# Interface mutations in a nanobody designed against an Enterobacteriaceae lysozyme

Target lysozyme sequence: MPHISSRFSSACIAFIKQWQGLSLEKYRDRQGNWVIGYGHMLTPDETLTFITPDQAEAFLLDDLNSCDMLLQNCLPELNDRFQRETLIALMFSIGHQRFYH

Starting nanobody sequence: QVQLQESGGGLVQPGGSLRLSCAASGLIFGIYIMSWYRQAPGKERELVATTLLGFDYAQYADSVKGRFTISRDNAKNTVSLQMNSLKPEDTAVYYCNLKILPGTSADEYWGQGTQVTVSS

Predicted complex (target, then binder):
């Protein structure tokens, strides 16, 4: 359980991947932001145009860790894994909806 | 625009009760974390209680557990703090705080504060 990638259940990761979909080439959302991988928003100083599946996985893990850190900062006593993963998936769903509208 | 409106502060004797309210307006779709903070003169601002709008979650500082209860009215986007068995040490300005979690970042908003004074 203590390995970084094992901090999130296989079911949670699979659900997020299915909801986000995968793009190995960057694309613009409706708001003009560059997006790549499993819904990863590129910063202005990221110059990537194409990524590998392994790079898409790495971006997803980084984004999941950022969501988890945000929950830890905002809700430090939220220790239930199911509730944490539900909120993380909801955060991804909210962000995904914003970019496809 | 997101706006927070606090009410319910005042003067009360030790052992008494007060109920603070915070109404949020201008909310858009998101995960809403609503908290009460307090700051006594010469002290750092401290977290008192936290809840999630729409979820069954409540968190309390150790100093107020069993005495304070945070509650929600999701229809009105209002959060209340019931403060019972008040002590002089609870004297502070109480602030409502809202964090909205769209994606991987949080927007944060503060109310103006309401004074709570516990004194004989």
């Amino acid at each position: 359980m203590p390995h970084i990638s094992s901090r999130f259940s296989s079911a949670c990761i699979a659900f997020i991947k299915q909801w986000q979909g995968l793009s190995l080439e960057k694309y613009r959302d409706r708001q003009g932001n560059w997006v790549i991988g499993y819904g990863h928003m590129l910063t202005p100083d990221e110059t990537l145009t194409f990524i590998t599946p392994d790079q898409a996985e790495a971006f997803l893990l980084d984004d999941l860790n950022s969501c988890d850190m945000l929950l830890q900062n905002c809700l430090p006593e939220l220790n239930d894994r199911f509730q944490r993963e539900t909120l993380i998936a909801l955060m991804f769903s909210i962000g995904h909806q914003r970019f496809y509208h | 625009q997101v706006q927070l409106q606090e009410s319910g502060g005042g003067l009360v004797q030790p052992g008494g009760s007060l109920r603070l309210s915070c109404a949020a307006s201008g909310l858009i779709f998101g995960i809403y974390i609503m908290s009460w903070y307090r700051q006594a003169p010469g002290k750092e601002r401290e977290l008192v209680a936290t809840t999630l709008l729409g979820f069954d979650y409540a968190q309390y500082a150790d100093s107020v557990k069993g005495r304070f209860t945070i509650s929600r009215d999701n229809a009105k986007n209002t959060v209340s703090l019931q403060m019972n068995s008040l002590k002089p040490e609870d004297t502070a300005v109480y602030y409502c705080n809202l964090k909205i979690l769209p994606g991987t970042s949080a927007d944060e908003y503060w109310g103006q504060g309401t004074q709570v004074t516990v004194s004989s």

The site is largely hydrophobic. Target helices supply Cys67, Leu70, Cys74, Leu87, Leu90, Met91 and Ile94, and a loop adds Leu75, Glu77 and Leu78. Numbering is sequential along each chain, not an antibody scheme. All structures and changes in binding come from computation, not experiment. Each variant mutates the template, the best nanobody so far, and is compared with it.

## p.Ile33Leu

The first mutation modeled is p.Ile33Leu, and it appears to impair binding severely. In CDR1, Ile33 rests against target Cys74 and Leu75, whereas the variant has no reliable placement. Leucine is equally hydrophobic but branches farther from the backbone, so shape probably matters here.

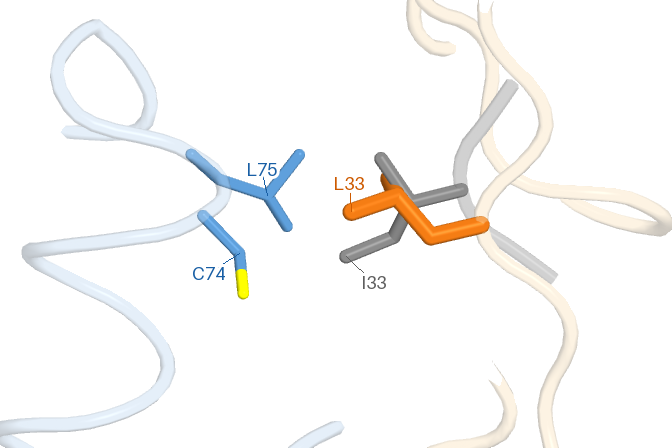
The p.Ile33Leu mutation beside Cys74 and Leu75, with the old side chain gray, the new one orange and target residues blue. The close-ups each come from a single predicted structure, whose polar contacts are dashed; a bond that most other predictions lack is treated as absent in the text.

## p.Ile31Leu/p.Ala58Thr/p.Leu101Val

The p.Ile31Leu/p.Ala58Thr/p.Leu101Val variant should bind far less tightly than the template. Ile31 (CDR1) lies against target Leu87, Leu90, Met91 and Ile94, and Leu101 (CDR3) against target Leu70 and Met91; Ala58 (CDR2) has no stable contact. The variant's position is uncertain. Reshaping these central side chains may spoil the fit, although no mutation is isolated.

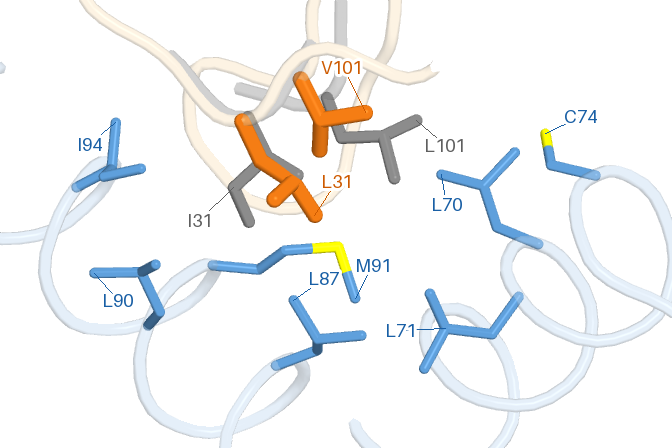
The p.Ile31Leu and p.Leu101Val mutations, overlaid on the template's pose, near target Leu70, Leu87, Met91 and Ile94.

## p.Asp56Leu

If p.Asp56Leu is made, the nanobody is predicted to bind much worse. Asp56, in CDR2, makes no persistent target contact, yet with leucine no dependable complex emerges. The contacts do not explain this; aspartate may support the loop's shape.

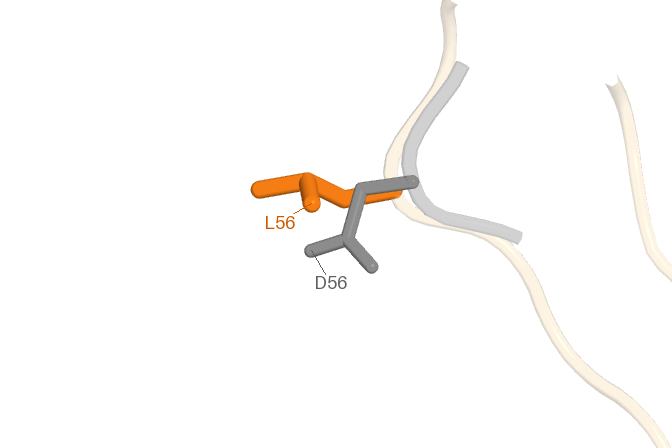
The p.Asp56Leu mutation, with no target residue near enough to be drawn.

## p.Phe29Leu/p.Tyr57Glu/p.Ser105Asn

The p.Phe29Leu/p.Tyr57Glu/p.Ser105Asn form is expected to grip the target far less tightly. Phe29 (CDR1) meets target Ile94, Tyr57 (CDR2) covers target Leu75, Glu77 and Leu78, and Ser105 (CDR3) grazes target Leu70. The variant cannot be placed with confidence. Exchanging a ring for a negative charge beside leucines and a glutamate is a plausible cause.

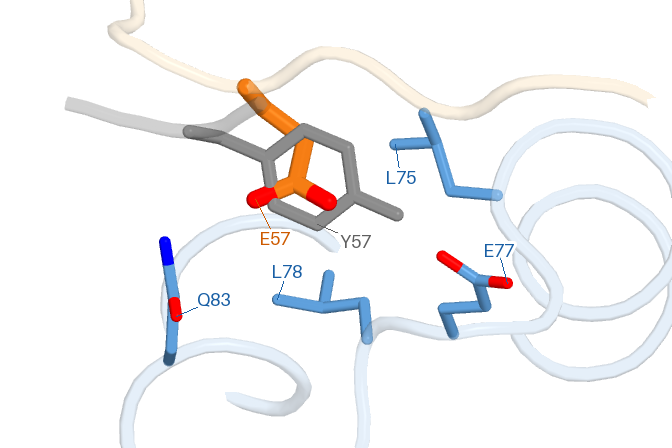
The p.Tyr57Glu mutation with target Leu75, Glu77, Leu78 and Gln83.

## p.Leu52Pro/p.Leu101Tyr/p.Ala106Met

Modeled together, p.Leu52Pro/p.Leu101Tyr/p.Ala106Met appear to weaken binding greatly. Leu52 (CDR2) spans target Leu75 and Leu87, while Leu101 and Ala106 (CDR3) share target Leu70. No credible arrangement remains. Proline could distort CDR2, or the larger CDR3 side chains could crowd the site.

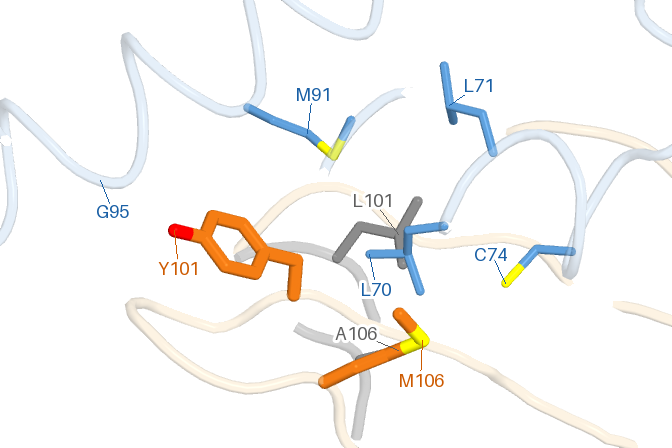
The p.Leu101Tyr and p.Ala106Met mutations, overlaid on the template's pose, near target Leu70, Cys74 and Met91.

## p.Ile28Thr/p.Phe29Ser/p.Ala106Leu

The p.Ile28Thr/p.Phe29Ser/p.Ala106Leu variant should bind about as well as the template. Position 28 in CDR1 has no regular contact either way, Ser29 only brushes target Ile94, and Leu106 keeps alanine's contact with target Leu70. Nanobody Gly103 gains a backbone-to-backbone hydrogen bond with target Met91, perhaps offsetting the lost ring. The template is kept.

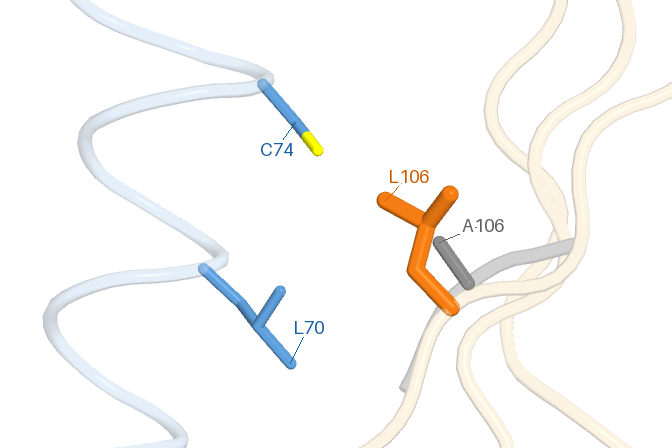
The p.Ala106Leu mutation with target Leu70 and Cys74.

## p.Leu52Asp

With p.Leu52Asp, predicted binding is much worse. Leucine's packing against target Leu75 and Leu87 gives way to an uncertain complex. A carboxylate between these leucines would shed water without finding a polar partner, which likely explains the loss.

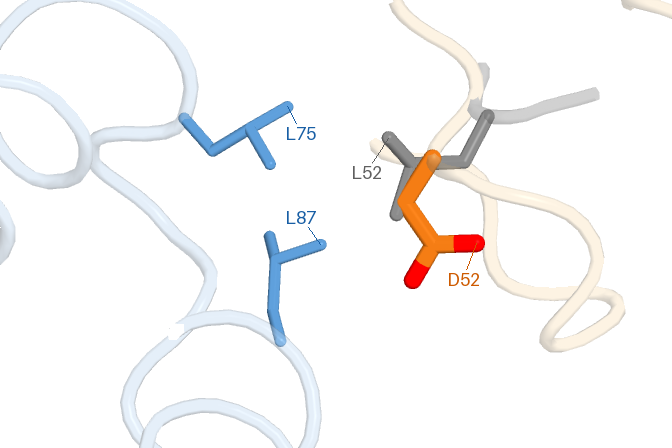
The p.Leu52Asp mutation with target Leu75 and Leu87.

## p.Phe29Tyr

The p.Phe29Tyr form is predicted to grip about as tightly as the template. Tyr29 retains the packing on target Ile94 and adds a backbone hydrogen bond to target Arg98, while nanobody Thr104 loses target Cys67. These shifts may cancel, and the mutation is not adopted.

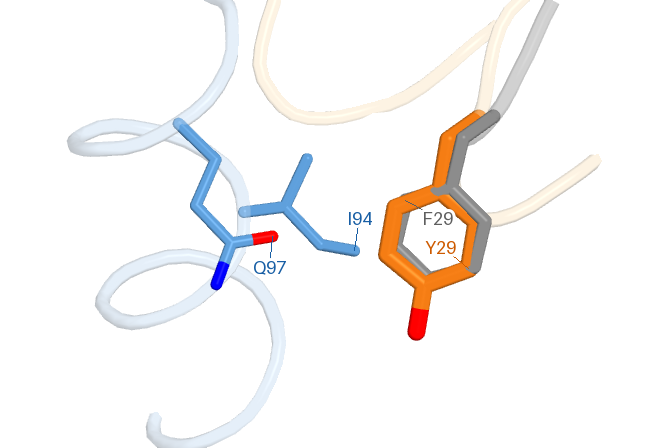
The p.Phe29Tyr mutation with target Ile94 and Gln97.

## p.Gly30Lys

In the model, p.Gly30Lys appears to impair binding severely. Gly30, in CDR1, just reaches target Ile94, and the lysine variant has no trustworthy placement. A long, charged side chain may not fit here, or the loop may need glycine's backbone freedom.

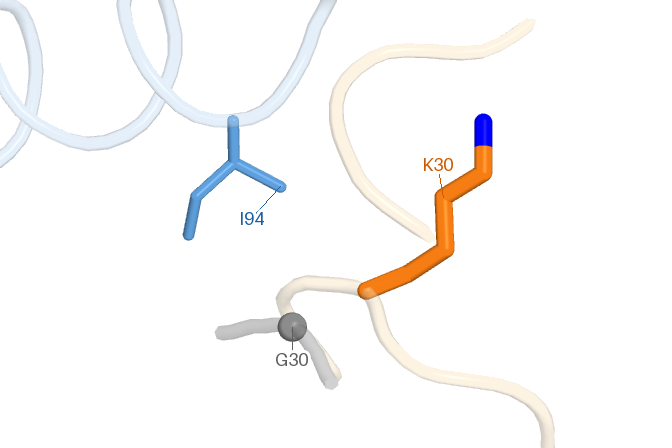
The p.Gly30Lys mutation with target Ile94.

## p.Leu52Glu/p.Asp56Ile/p.Leu101Glu

The p.Leu52Glu/p.Asp56Ile/p.Leu101Glu variant should bind far less tightly. Charges replace the leucines facing target Leu75 and Leu87 (position 52) and Leu70 and Met91 (position 101), and the complex is poorly defined. Charge against this nonpolar surface is probably costly, but p.Asp56Leu suggests that losing Asp56 could also suffice.

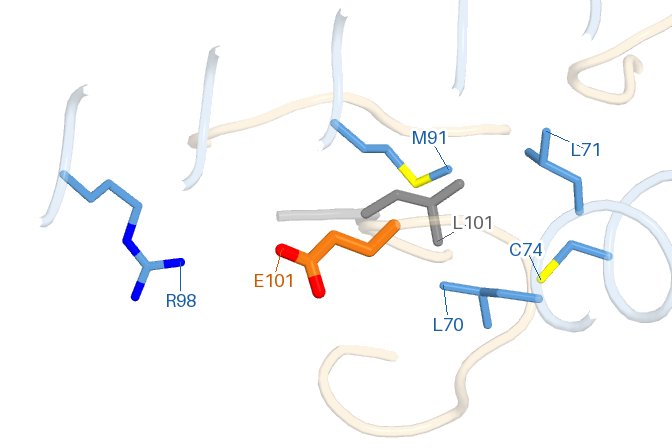
The p.Leu101Glu mutation, overlaid on the template's pose, near target Leu70, Met91 and Arg98.

## p.Gln59Asn

If p.Gln59Asn is made, the nanobody is predicted to bind better. In CDR2, Gln59 packs against target Pro76 and Glu77, which the shorter asparagine only skims. Nanobody Tyr57 gains a hydrogen bond to the backbone of target Pro76, although Thr104 loses target Cys67. The shorter amide may let CDR2 settle against the target loop. This variant becomes the template.

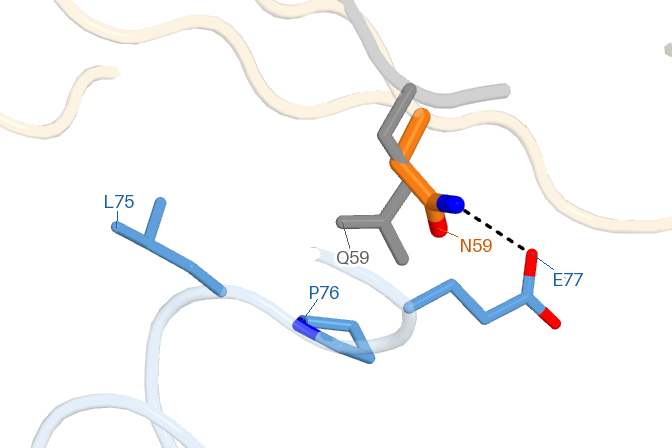
The p.Gln59Asn mutation with target Leu75, Pro76 and Glu77.

## p.Phe29Trp/p.Gly30Ala/p.Ala106Gly

The p.Phe29Trp/p.Gly30Ala/p.Ala106Gly form is expected to grip less tightly. Despite its size, Trp29 makes less contact with target Ile94 than phenylalanine does. Ala30 grazes that residue as glycine does, and Gly106 gives up alanine's light touch on target Leu70. Thinner packing or a stiffer CDR1 could be responsible.

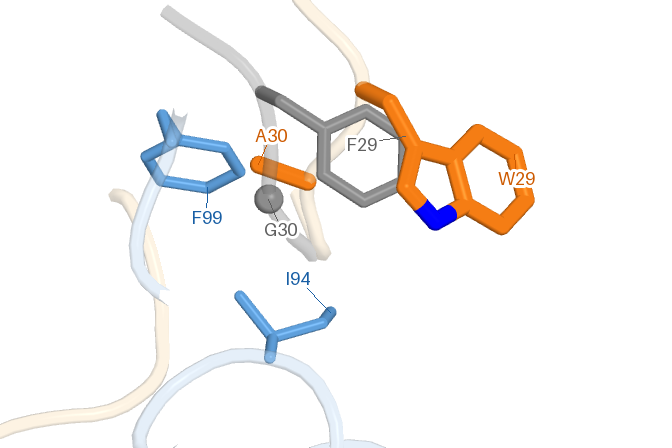
The p.Phe29Trp and p.Gly30Ala mutations with target Ile94 and Phe99.

## p.Phe29Tyr/p.Ile31Trp/p.Ala106Val

The combination modeled here, p.Phe29Tyr/p.Ile31Trp/p.Ala106Val, appears to weaken binding greatly and yields no reliable complex. Tyr29 and a larger residue at 106 are both tolerated in earlier variants. Suspicion therefore falls on Trp31, which is probably too bulky for isoleucine's place among target Leu87, Leu90, Met91 and Ile94.

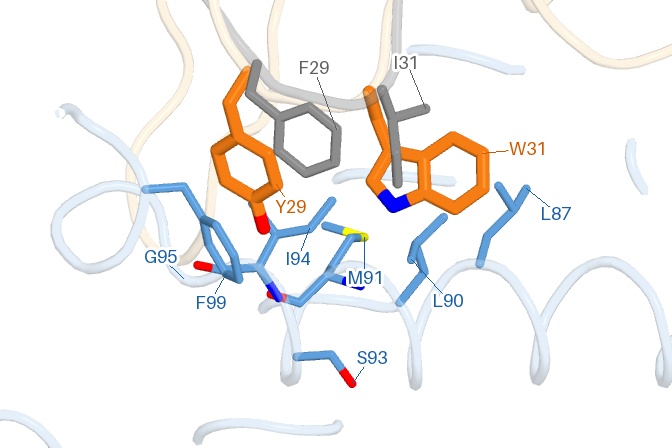
The p.Ile31Trp and p.Phe29Tyr mutations, overlaid on the template's pose, near target Leu87, Leu90, Met91 and Ile94.

## p.Leu52Ile/p.Pro102Gln/p.Thr104Ser

The p.Leu52Ile/p.Pro102Gln/p.Thr104Ser variant should bind more tightly than the template. Ile52 keeps target Leu75 but not Leu87. In CDR3, Pro102's backbone hydrogen bond with target Gly95 gives way to Gln102 packing on target Ile94 and Arg98 and hydrogen bonding to the latter. Ser104, like threonine, meets target Ser66.

Elsewhere, nanobody Phe55 gains target Thr86, Asn59 packs on target Glu77, and Gly103 forms a backbone-to-backbone hydrogen bond with target Met91. Ile33 loses target Cys74, and Tyr57 its bond to target Pro76. Removing proline may let CDR3 seat better, but no single mutation can be credited. All three enter the template.

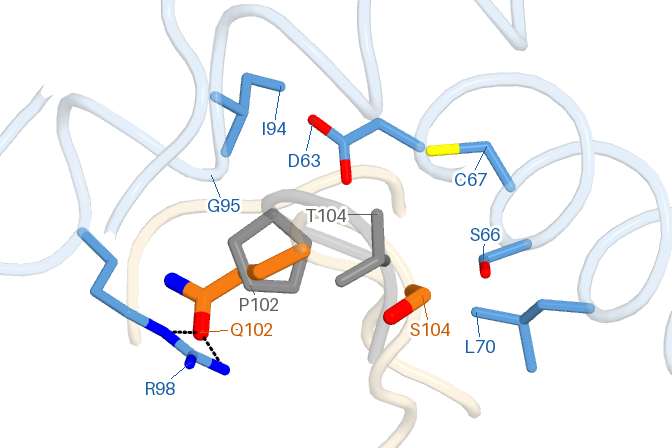
The p.Pro102Gln and p.Thr104Ser mutations with target Ser66, Ile94, Gly95 and Arg98.

## p.Phe29Leu/p.Gln102Val/p.Asp107Thr

With p.Phe29Leu/p.Gln102Val/p.Asp107Thr, the nanobody is predicted to bind better. Leu29 and Val102 both keep target Ile94 while giving up target His101 and Arg98, respectively. Position 107, in CDR3, has no stable contact before or after. The contacts do not account for the gain, though compact aliphatic side chains may suit Ile94, and the Gln102 hydrogen bond seems dispensable. All three mutations are carried forward.

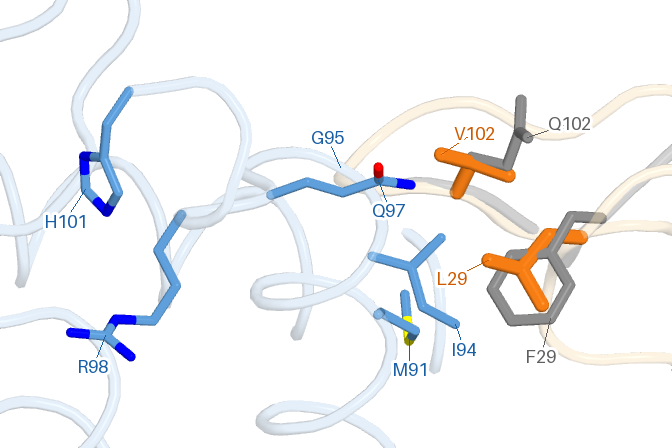
The p.Gln102Val and p.Phe29Leu mutations with target Ile94, Arg98 and His101.

## p.Ser104Ile

The p.Ser104Ile form is expected to grip less tightly. Both side chains contact target Ser66, so the contacts offer no explanation. Serine and the original threonine each carry a hydroxyl, which may suit this polar edge better than a larger hydrocarbon. Ser104 stays.

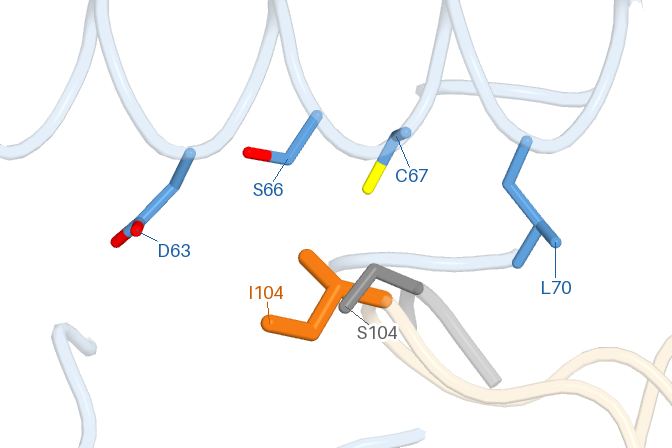
The p.Ser104Ile mutation with target Asp63, Ser66, Cys67 and Leu70.

## p.Tyr57Lys

When modeled, p.Tyr57Lys appears to impair binding severely. Tyr57 covers target Leu75 and Leu78, whereas lysine lies against target Gln83 instead. Nanobody Phe55 also loses target Leu90, and Asp56 loses its backbone hydrogen bond to target Gln83. Together with the Glu57 variant, this suggests that the ring anchors CDR2 in a way neither charge can.

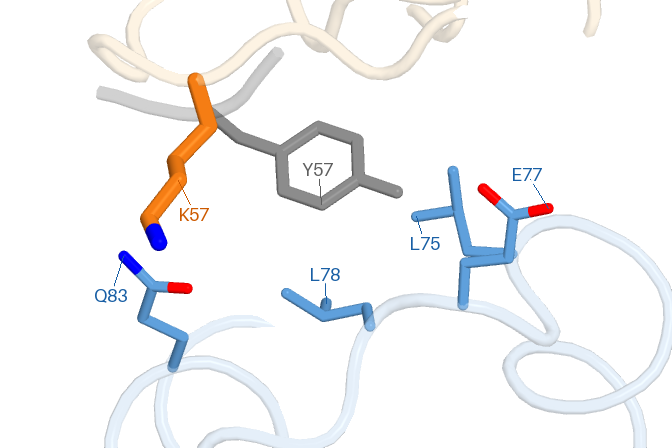
The p.Tyr57Lys mutation with target Leu75, Glu77, Leu78 and Gln83.

## What the target favors

The best design carries p.Phe29Leu/p.Leu52Ile/p.Gln59Asn/p.Pro102Val/p.Thr104Ser/p.Asp107Thr. It is predicted to bind far better than the starting nanobody, with a confidently modeled interface.

Final nanobody sequence: QVQLQESGGGLVQPGGSLRLSCAASGLILGIYIMSWYRQAPGKERELVATTILGFDYANYADSVKGRFTISRDNAKNTVSLQMNSLKPEDTAVYYCNLKILVGSSATEYWGQGTQVTVSS

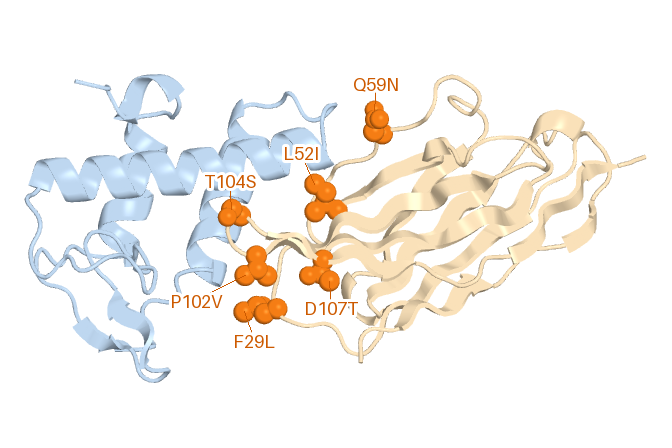
The final complex, with the target pale blue, the nanobody pale orange and side chains that differ from the start as orange spheres.

The predictions favor a closely fitted hydrophobic core. Nanobody Ile31 meets target Leu87, Leu90 and Met91; Ile33 meets Leu75; Ile52 spans Leu75 and, once again, Leu87; and Leu101 meets Leu70, Cys74 and Met91. In CDR2, the ring of Phe55 covers target Thr86, Leu87 and Leu90, and that of Tyr57 covers Leu75 and Leu78.

Around this core, the models favor aliphatic Leu29 and Val102 against target Ile94, a short amide at 59 beside target Glu77, and a small hydroxyl side chain at 104 beside target Ser66. Backbone hydrogen bonds join nanobody Asp56 to target Gln83 and Gly103 to target Met91. Positions 29 and 106 seem comparatively tolerant.

The predictions argue against charge at 52 or 57, leucine at 33, and replacing Gly30 or Asp56. Reshaping Ile31 or Leu101 also looks unfavorable, although that evidence comes only from combined mutations.